The target was the eukaryotic protein BUD31 homolog.

Target sequence: MPKVKRSRKPPPEGWELIEPTLDELDQKMREAETESHEGKRKVEALWPIFRIHHQKSRYIFDLFYKRKAISRTLYDYCIKEVMRIRT

Starting nanobody, numbered sequentially along the chain: QVQLQESGGGLVQAGGSLRLSCAASGRISDFDLLGWYRQAPGKERELVATINRRGYTLYADSVRGRFTIARDNAKNTVYLQMNSLNPEDTAVYYCNALRINPRGFEEPDYWGQGTQVTVSS

The predicted pose of the binder on its target:
């Protein structure tokens, strides 16, 4: 997977607060994609990637709903622009 | 297990200043977000300020320009400098730390026990 691509619009306030963590998770995903899958079933090769996608969603969700540390505007941006890569 | 302990609260007159400290029993450089929350009687707990491991900060609108969050990784301490206090700032202030586990399992919430700040008119 390529590095998360940013929208051409400037990100909402608070993006710089969370971007380092999201970038680290994206880096872990890229590492999992480039790992050798020789000898692995397709499901086993994809589990780390699915796990990391889930972790990104959970991080964003918990920040907004549980910790209330990010705005609705930033949350919506993350759902729309950051998570679109997996679709 | 990390423990957080707040200090520096107290009674202050409106217009005054206080500095809160949050001492951690472990390395604060390991956390993705560090922050201060507050809860006034009868209200929900609200974010006051937060700082990430790169030093970027975010503040609630009600405190922007008056409060400053800082951290000292060498001392494992997070600070909240509160200036130009008004009676609406009266609350219990809590320190919070968040670390994301890449393995997908829940991390316990790391919260201090709170320190009371009372601003008299």
């Amino acid at each position: 997977m390529p590095k998360v691509k940013r929208s051409r619009k400037p990100p909402p306030e608070g993006w710089e607060l969370i971007e380092p963590t999201l970038d680290e998770l994206d880096q872990k995903m890229r590492e999992a994609e480039t790992e050798s899958h020789e000898g692995k079933r397709k499901v086993e090769a994809l589990w780390p990637i699915f796990r990391i996608h889930h972790q990104k969603s959970r991080y964003i969700f918990d920040l907004f709903y549980k910790r209330k540390a990010i705005s609705r505007t930033l949350y919506d941006y993350c759902i729309k622009e950051v998570m679109r890569i997996r679709t | 297990q990390v423990q957080l302990q707040e200090s520096g609260g107290g009674l202050v007159q409106a217009g005054g200043s206080l500095r809160l400290s949050c001492a951690a029993s472990g390395r604060i450089s390991d956390f993705d977000l560090l922050g201060w929350y507050r809860q006034a009687p009868g209200k929900e707990r609200e974010l006051v300020a937060t700082i990430n491991r790169r030093g970027y900060t975010l503040y609630a609108d009600s405190v922007r320009g008056r409060f400053t969050i800082a951290r000292d990784n060498a001392k494992n301490t997070v600070y909240l400098q509160m200036n130009s206090l008004n009676p609406e700032d009266t609350a219990v202030y809590y320190c919070n730390a968040l670390r994301i586990n890449p393995r997908g399992f829940e991390e316990p919430d790391y919260w201090g026990q709170g320190t009371q700040v009372t601003v008299s008119s």

All structures and outcomes described here are unverified predictions from a structural model, not measurements.

## Variant 1: Leu98

The binder received alanine in place of Leu98, a CDR3 residue that lay against the target's Tyr59 and Arg67. The prediction was that this weakened binding.

Ala98 only grazed Arg67, and the binder shifted. Its Pro102 reached the target's Leu25, but hydrogen bonds from Asp32 to target Thr21 and from Asn96 to target Arg67 disappeared. Leucine's bulk probably helped seat the loop, and it was retained.

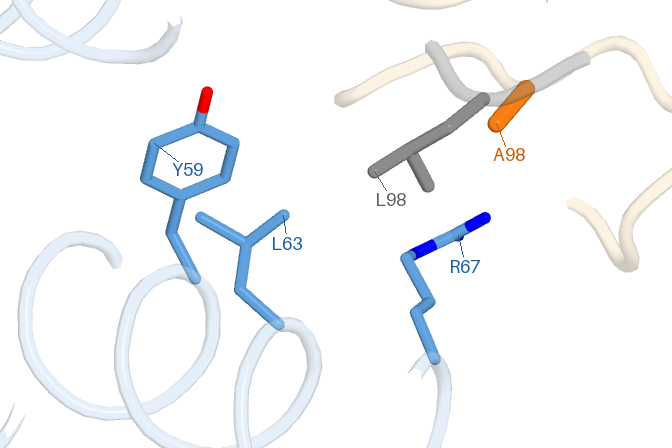
Alanine in place of Leu98 near target Tyr59, Leu63 and Arg67, with the old side chain gray, the new one orange and target residues blue. Only one of the repeated predictions is pictured each time, with dashes for its possible hydrogen bonds; the discussion ignores those that don't recur across predictions.

## Variant 2: Arg53

Serine went in place of Arg53 in CDR2, which formed a salt bridge with the target's Glu24. Predicted affinity turned out higher.

Ser53 merely brushed the target's Pro20, so the contacts did not explain the gain. Possibly the salt bridge had not repaid the cost of immobilizing a long, flexible side chain. This became the best design so far.

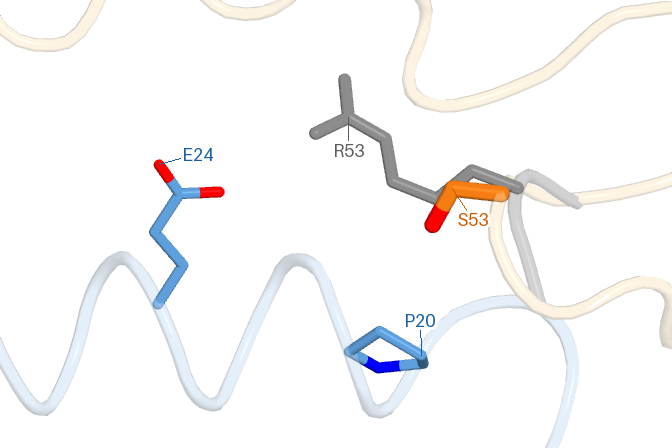
Serine in place of Arg53, with target Pro20 and Glu24.

## Variant 3: Leu58

This variant had valine in place of Leu58, a CDR2 residue touching the target's Glu13, Gly14 and Leu17. With this mutation, modelled binding went up.

Val58 kept only the Leu17 contact, and the binder's Arg64 lost its salt bridge to Glu13. The hydrophobic contact with Leu17 was apparently the useful one, though why the shorter side chain did better was unclear. Val58 was carried forward with Ser53.

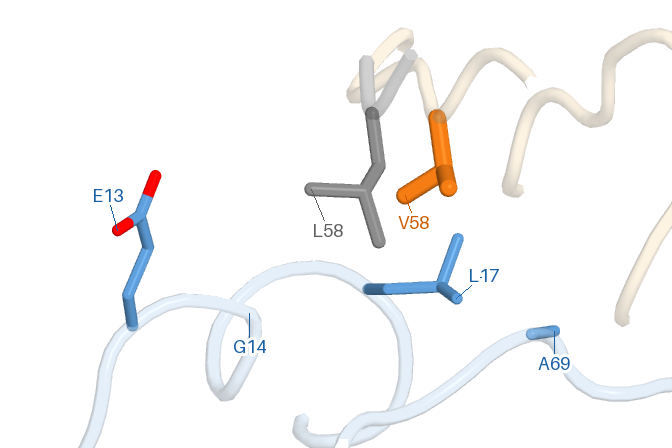
Valine in place of Leu58, with target Glu13, Gly14, Leu17 and Ala69.

## Variant 4: Phe105

Tyrosine was put in place of Phe105 in CDR3, which had only a glancing contact with the target's Trp47. The predicted interaction was essentially undisturbed.

Tyr105 made no lasting contact with the target, so its added hydroxyl probably had nothing to bond with in this pose. Phenylalanine stayed.

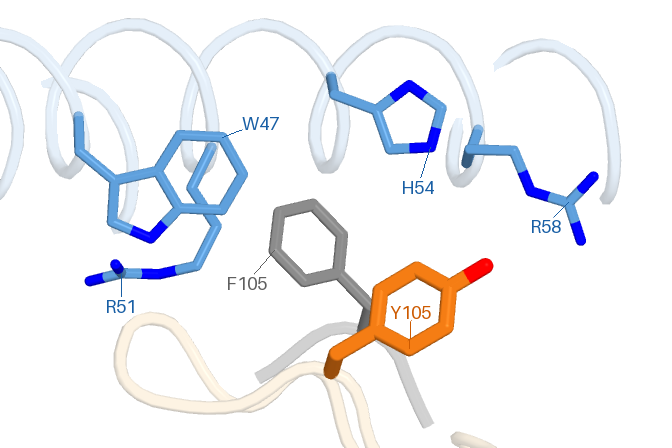
Tyrosine in place of Phe105, with target Trp47, Arg51, His54 and Arg58.

## Variant 5: Asn101

The mutation was serine in place of Asn101, a CDR3 residue whose backbone hydrogen-bonded to the target's Gln55. The expectation was that this left binding about the same.

Ser101 made the same bond, presumably because a main-chain contact depends little on which small polar side chain is attached. The mutation was not kept.

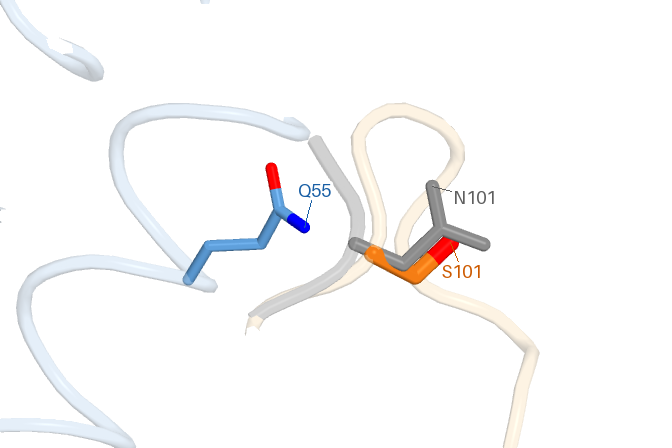
Serine in place of Asn101, with target Gln55.

## Variant 6: Tyr56

Histidine went in place of Tyr56 in CDR2, whose ring rested on the target's Glu16 and Leu17. Computed affinity came out lower.

His56 still touched Glu16 but no longer Leu17, and a new salt bridge between binder Glu106 and target Arg58 did not compensate. The smaller, more polar ring was likely a poorer cover for the leucine. Tyr56 remained.

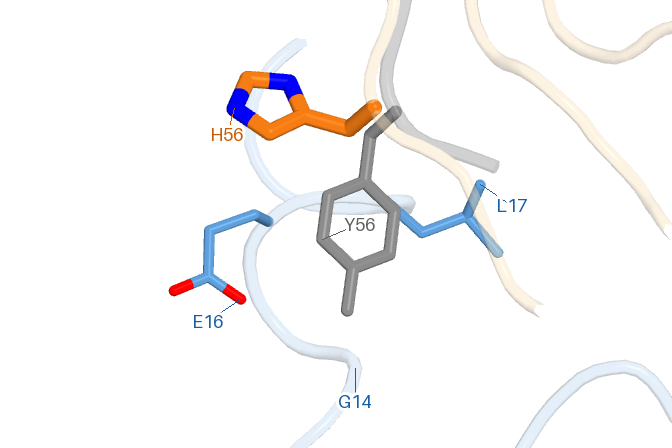
Histidine in place of Tyr56, with target Gly14, Glu16 and Leu17.

## Variant 7: Asn52

This variant carried leucine in place of Asn52. The CDR2 asparagine hydrogen-bonded to the backbone of the target's Glu16 and Leu17 and also pressed against Leu17. With this mutation, predicted binding went down sharply.

The binder could no longer be placed reliably on the target. Leucine is similar in size but has no side-chain amide, which suggested that those hydrogen bonds anchored CDR2. The variant was dropped.

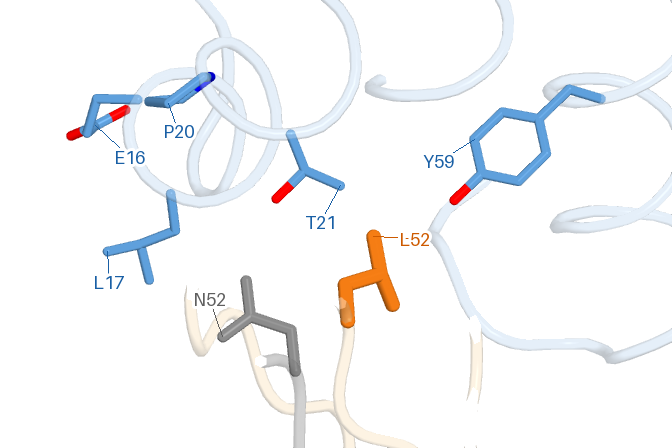
Leucine in place of Asn52, with target Glu16, Leu17, Pro20, Thr21 and Tyr59.

## Variant 8: Asp109

Tyrosine was put in place of Asp109 in CDR3, the salt-bridge partner of the target's Arg67. Due to this mutation, the modelled interaction was undermined.

Tyr109 lay against the target's Asp62 and Arg67, and the binder's Trp111 also reached Arg67. However, binder Asn96 lost its hydrogen bond to that arginine, and binder Ile100 traded target Thr21 for Gln55. Packing seemed a poor substitute for charge pairing and hydrogen bonding around Arg67, and aspartate was retained.

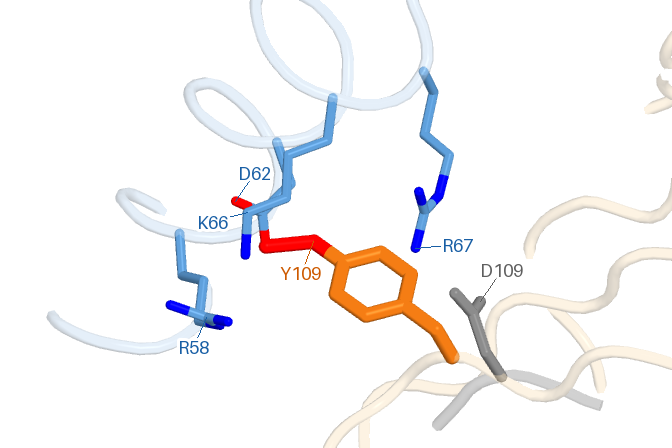
Tyrosine in place of Asp109, with target Arg58, Asp62, Lys66 and Arg67.

## Variant 9: Ile100 and Asn101

Two CDR3 mutations came together: valine in place of Ile100 and aspartate in place of Asn101. Ile100 touched the target's Thr21, Leu25 and Tyr59, while the backbone of Asn101 bonded to its Gln55. The prediction was that the pair strengthened binding.

Val100 kept all of isoleucine's partners and added Gln55, and Asp101 preserved the backbone bond. Elsewhere, the binder's Pro102 met target Glu24, its Phe105 formed a backbone hydrogen bond to Gln55, and its framework Tyr37 bonded to the backbone of target Arg67. The loop may have settled more snugly, but neither mutation was tested alone, so the credit could not be divided. Both joined the best design so far.

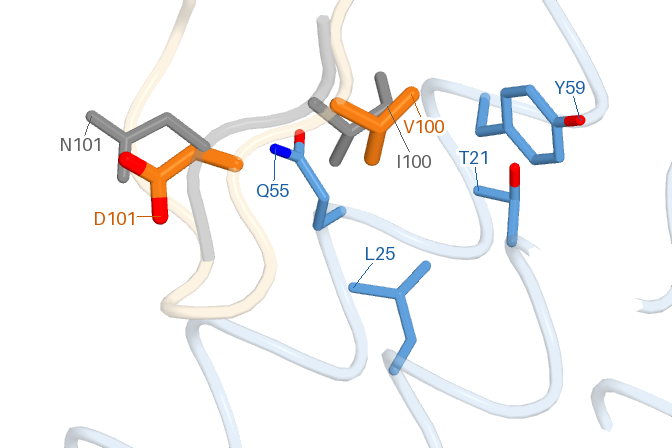
Valine in place of Ile100 and aspartate in place of Asn101, with target Thr21, Leu25, Gln55 and Tyr59.

## Variant 10: Asp32 and Phe105

This variant combined asparagine in place of Asp32 with tyrosine in place of Phe105. Asp32, in CDR1, touched and hydrogen-bonded to the target's Thr21. Phe105 by now rested on the target's Arg51, besides making its backbone bond to Gln55. Predicted affinity turned out about the same.

Asn32 kept the hydrogen bond but lost the packing, while Tyr105 kept its contacts and added a hydrogen bond to Arg51. The effects could have been negligible or could have cancelled. Neither mutation was adopted.

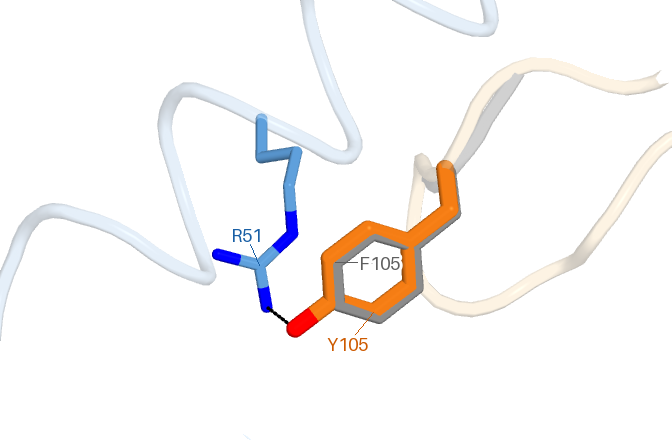
Tyrosine in place of Phe105, with target Arg51.

## Variant 11: Asn52 and Asp101

Arginine went in place of Asn52, and tyrosine in place of Asp101. Asn52 bonded to the backbone of the target's Glu16 and Leu17, and the backbone of Asp101 bonded to its Gln55. With both mutations, modelled binding fell steeply.

No dependable binding pose emerged. Arginine was probably too long to reproduce asparagine's bonds, in keeping with the leucine result, but the bulky Tyr101 could also have contributed. Both were discarded.

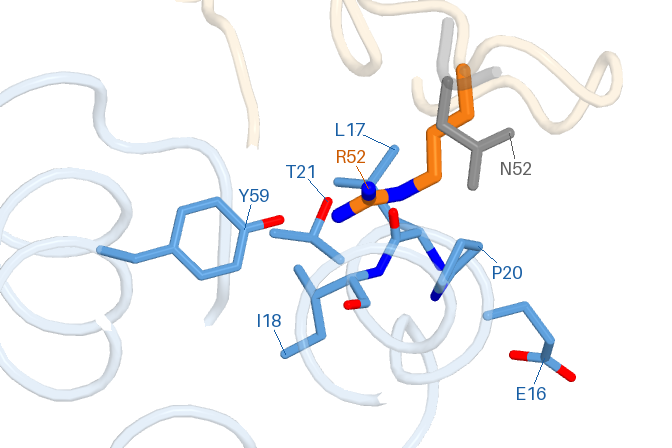
Arginine in place of Asn52, laid onto the earlier design's pose, with target Glu16, Leu17, Ile18, Pro20, Thr21 and Tyr59.

## Variant 12: Phe105

Tyrosine in place of Phe105 was tried alone, now that the phenylalanine contacted the target's Arg51 and Gln55. The computed interaction was largely undisturbed.

Tyr105 retained both contacts and hydrogen-bonded to Arg51. That extra bond may have been worth little more than the bonds to water it replaced. Phe105 stayed.

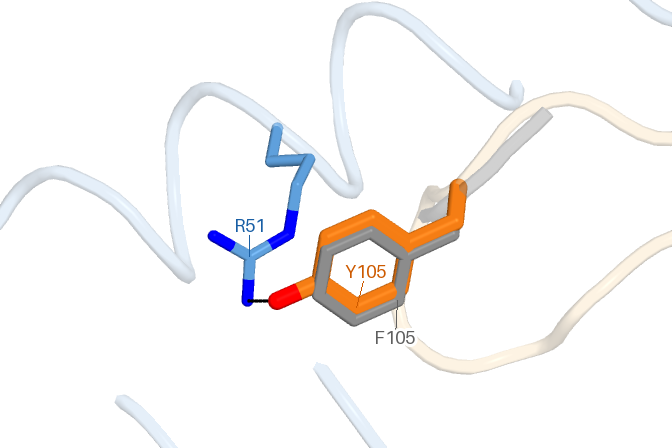
Tyrosine in place of Phe105, beside target Arg51.

## Variant 13: Leu98

The mutation was proline in place of Leu98, which lay against the target's Tyr59 and Arg67. The expectation was that this weakened binding greatly.

Pro98 touched only Arg67. The binder also lost the hydrogen bond from Asn96 to Arg67 and the contacts of Val100 and Pro102 with target Thr21 and Glu24, respectively. Like alanine, proline did not reach Tyr59, and its constrained backbone probably distorted CDR3 as well. Leucine was kept.

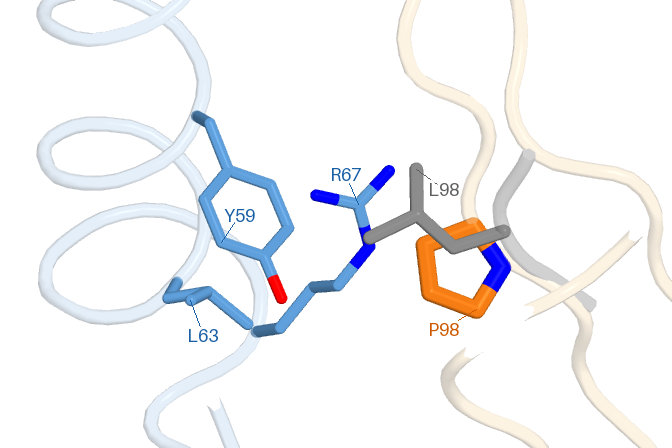
Proline in place of Leu98, with target Tyr59, Leu63 and Arg67.

## Variant 14: Asp32

Asparagine in place of Asp32 was tried alone, at the residue that touched and hydrogen-bonded to the target's Thr21. Predicted affinity came out essentially unchanged.

Asn32 held the hydrogen bond without the packing, so the negative charge appeared dispensable. Together with variant 12, this suggested that variant 10 had combined two neutral mutations. Asp32 remained.

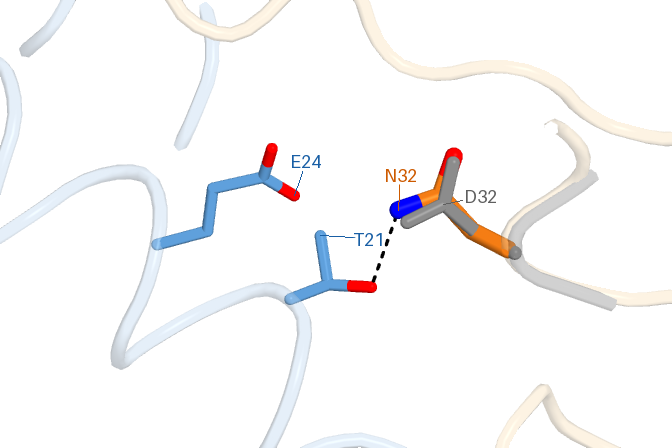
Asparagine in place of Asp32, with target Thr21 and Glu24.

## Variant 15: Pro102

Valine went in place of Pro102 in CDR3, which sat against the target's Glu24 and Lys28. With this mutation, modelled binding stayed roughly put.

Val102 kept both contacts and also reached the target's Leu25. A compact nonpolar side chain seemed sufficient, with or without proline's rigidity. The mutation was not carried forward.

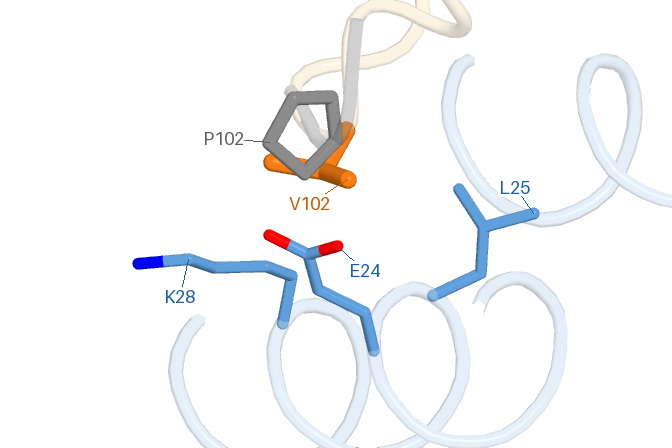
Valine in place of Pro102, with target Glu24, Leu25 and Lys28.

## Variant 16: Phe105

This variant had alanine in place of Phe105, whose ring rested on the target's Arg51 and whose backbone bonded to its Gln55. Due to this mutation, the predicted interaction was undermined.

Ala105 made no persistent contact with the target. The binder's Val100 lost Gln55, and its Pro102 exchanged Glu24 for Leu25. Since tyrosine had been tolerated, an aromatic ring against Arg51 likely steadied this part of CDR3. Phenylalanine was retained.

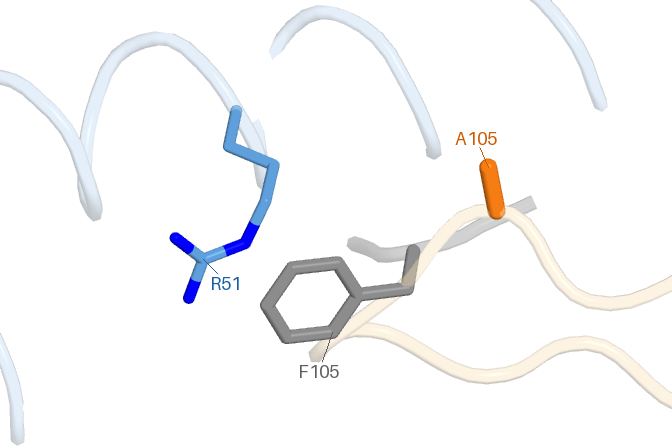
Alanine in place of Phe105, with target Arg51.

## The resulting design

The best design overall was variant 9, with serine in place of Arg53, valine in place of both Leu58 and Ile100, and aspartate in place of Asn101. It was predicted to bind far better than the starting nanobody, although confidence in its modelled interface was only moderate.

Final sequence: QVQLQESGGGLVQAGGSLRLSCAASGRISDFDLLGWYRQAPGKERELVATINSRGYTVYADSVRGRFTIARDNAKNTVYLQMNSLNPEDTAVYYCNALRVDPRGFEEPDYWGQGTQVTVSS

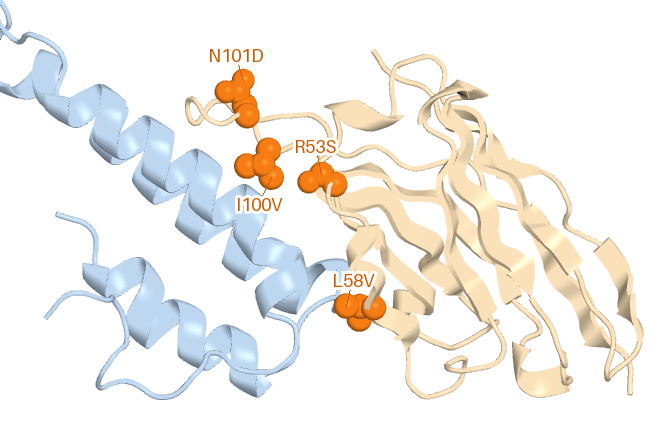
The whole final complex, with the target pale blue, the binder pale orange and the side chains that differ from the start as orange spheres.

## What the predictions favored

Around the target's Glu16 and Leu17, the predictions favored asparagine at binder position 52 to bond with the backbone, and tyrosine at 56 and valine at 58 to cover the leucine. Serine was preferred to arginine at binder position 53, and either aspartate or asparagine at 32 served the target's Thr21.

In CDR3, they favored leucine at 98 against the target's Tyr59 and Arg67, and aspartate at 109 to pair with Arg67 alongside the hydrogen bond from Asn96. Valine at 100, touching the target's Thr21, Leu25, Gln55 and Tyr59, was favored as a pair with Asp101. Position 102 accepted proline or valine, and 105 called for an aromatic ring against the target's Arg51.

The mutations to avoid were those that displaced Asn52, shortened or constrained Leu98, shrank the ring at 56, removed the ring at 105 or put tyrosine in place of Asp109. Extra contacts alone did not guarantee better predicted binding, and giving up salt bridges to the target's Glu13 and Glu24 proved compatible with improvement.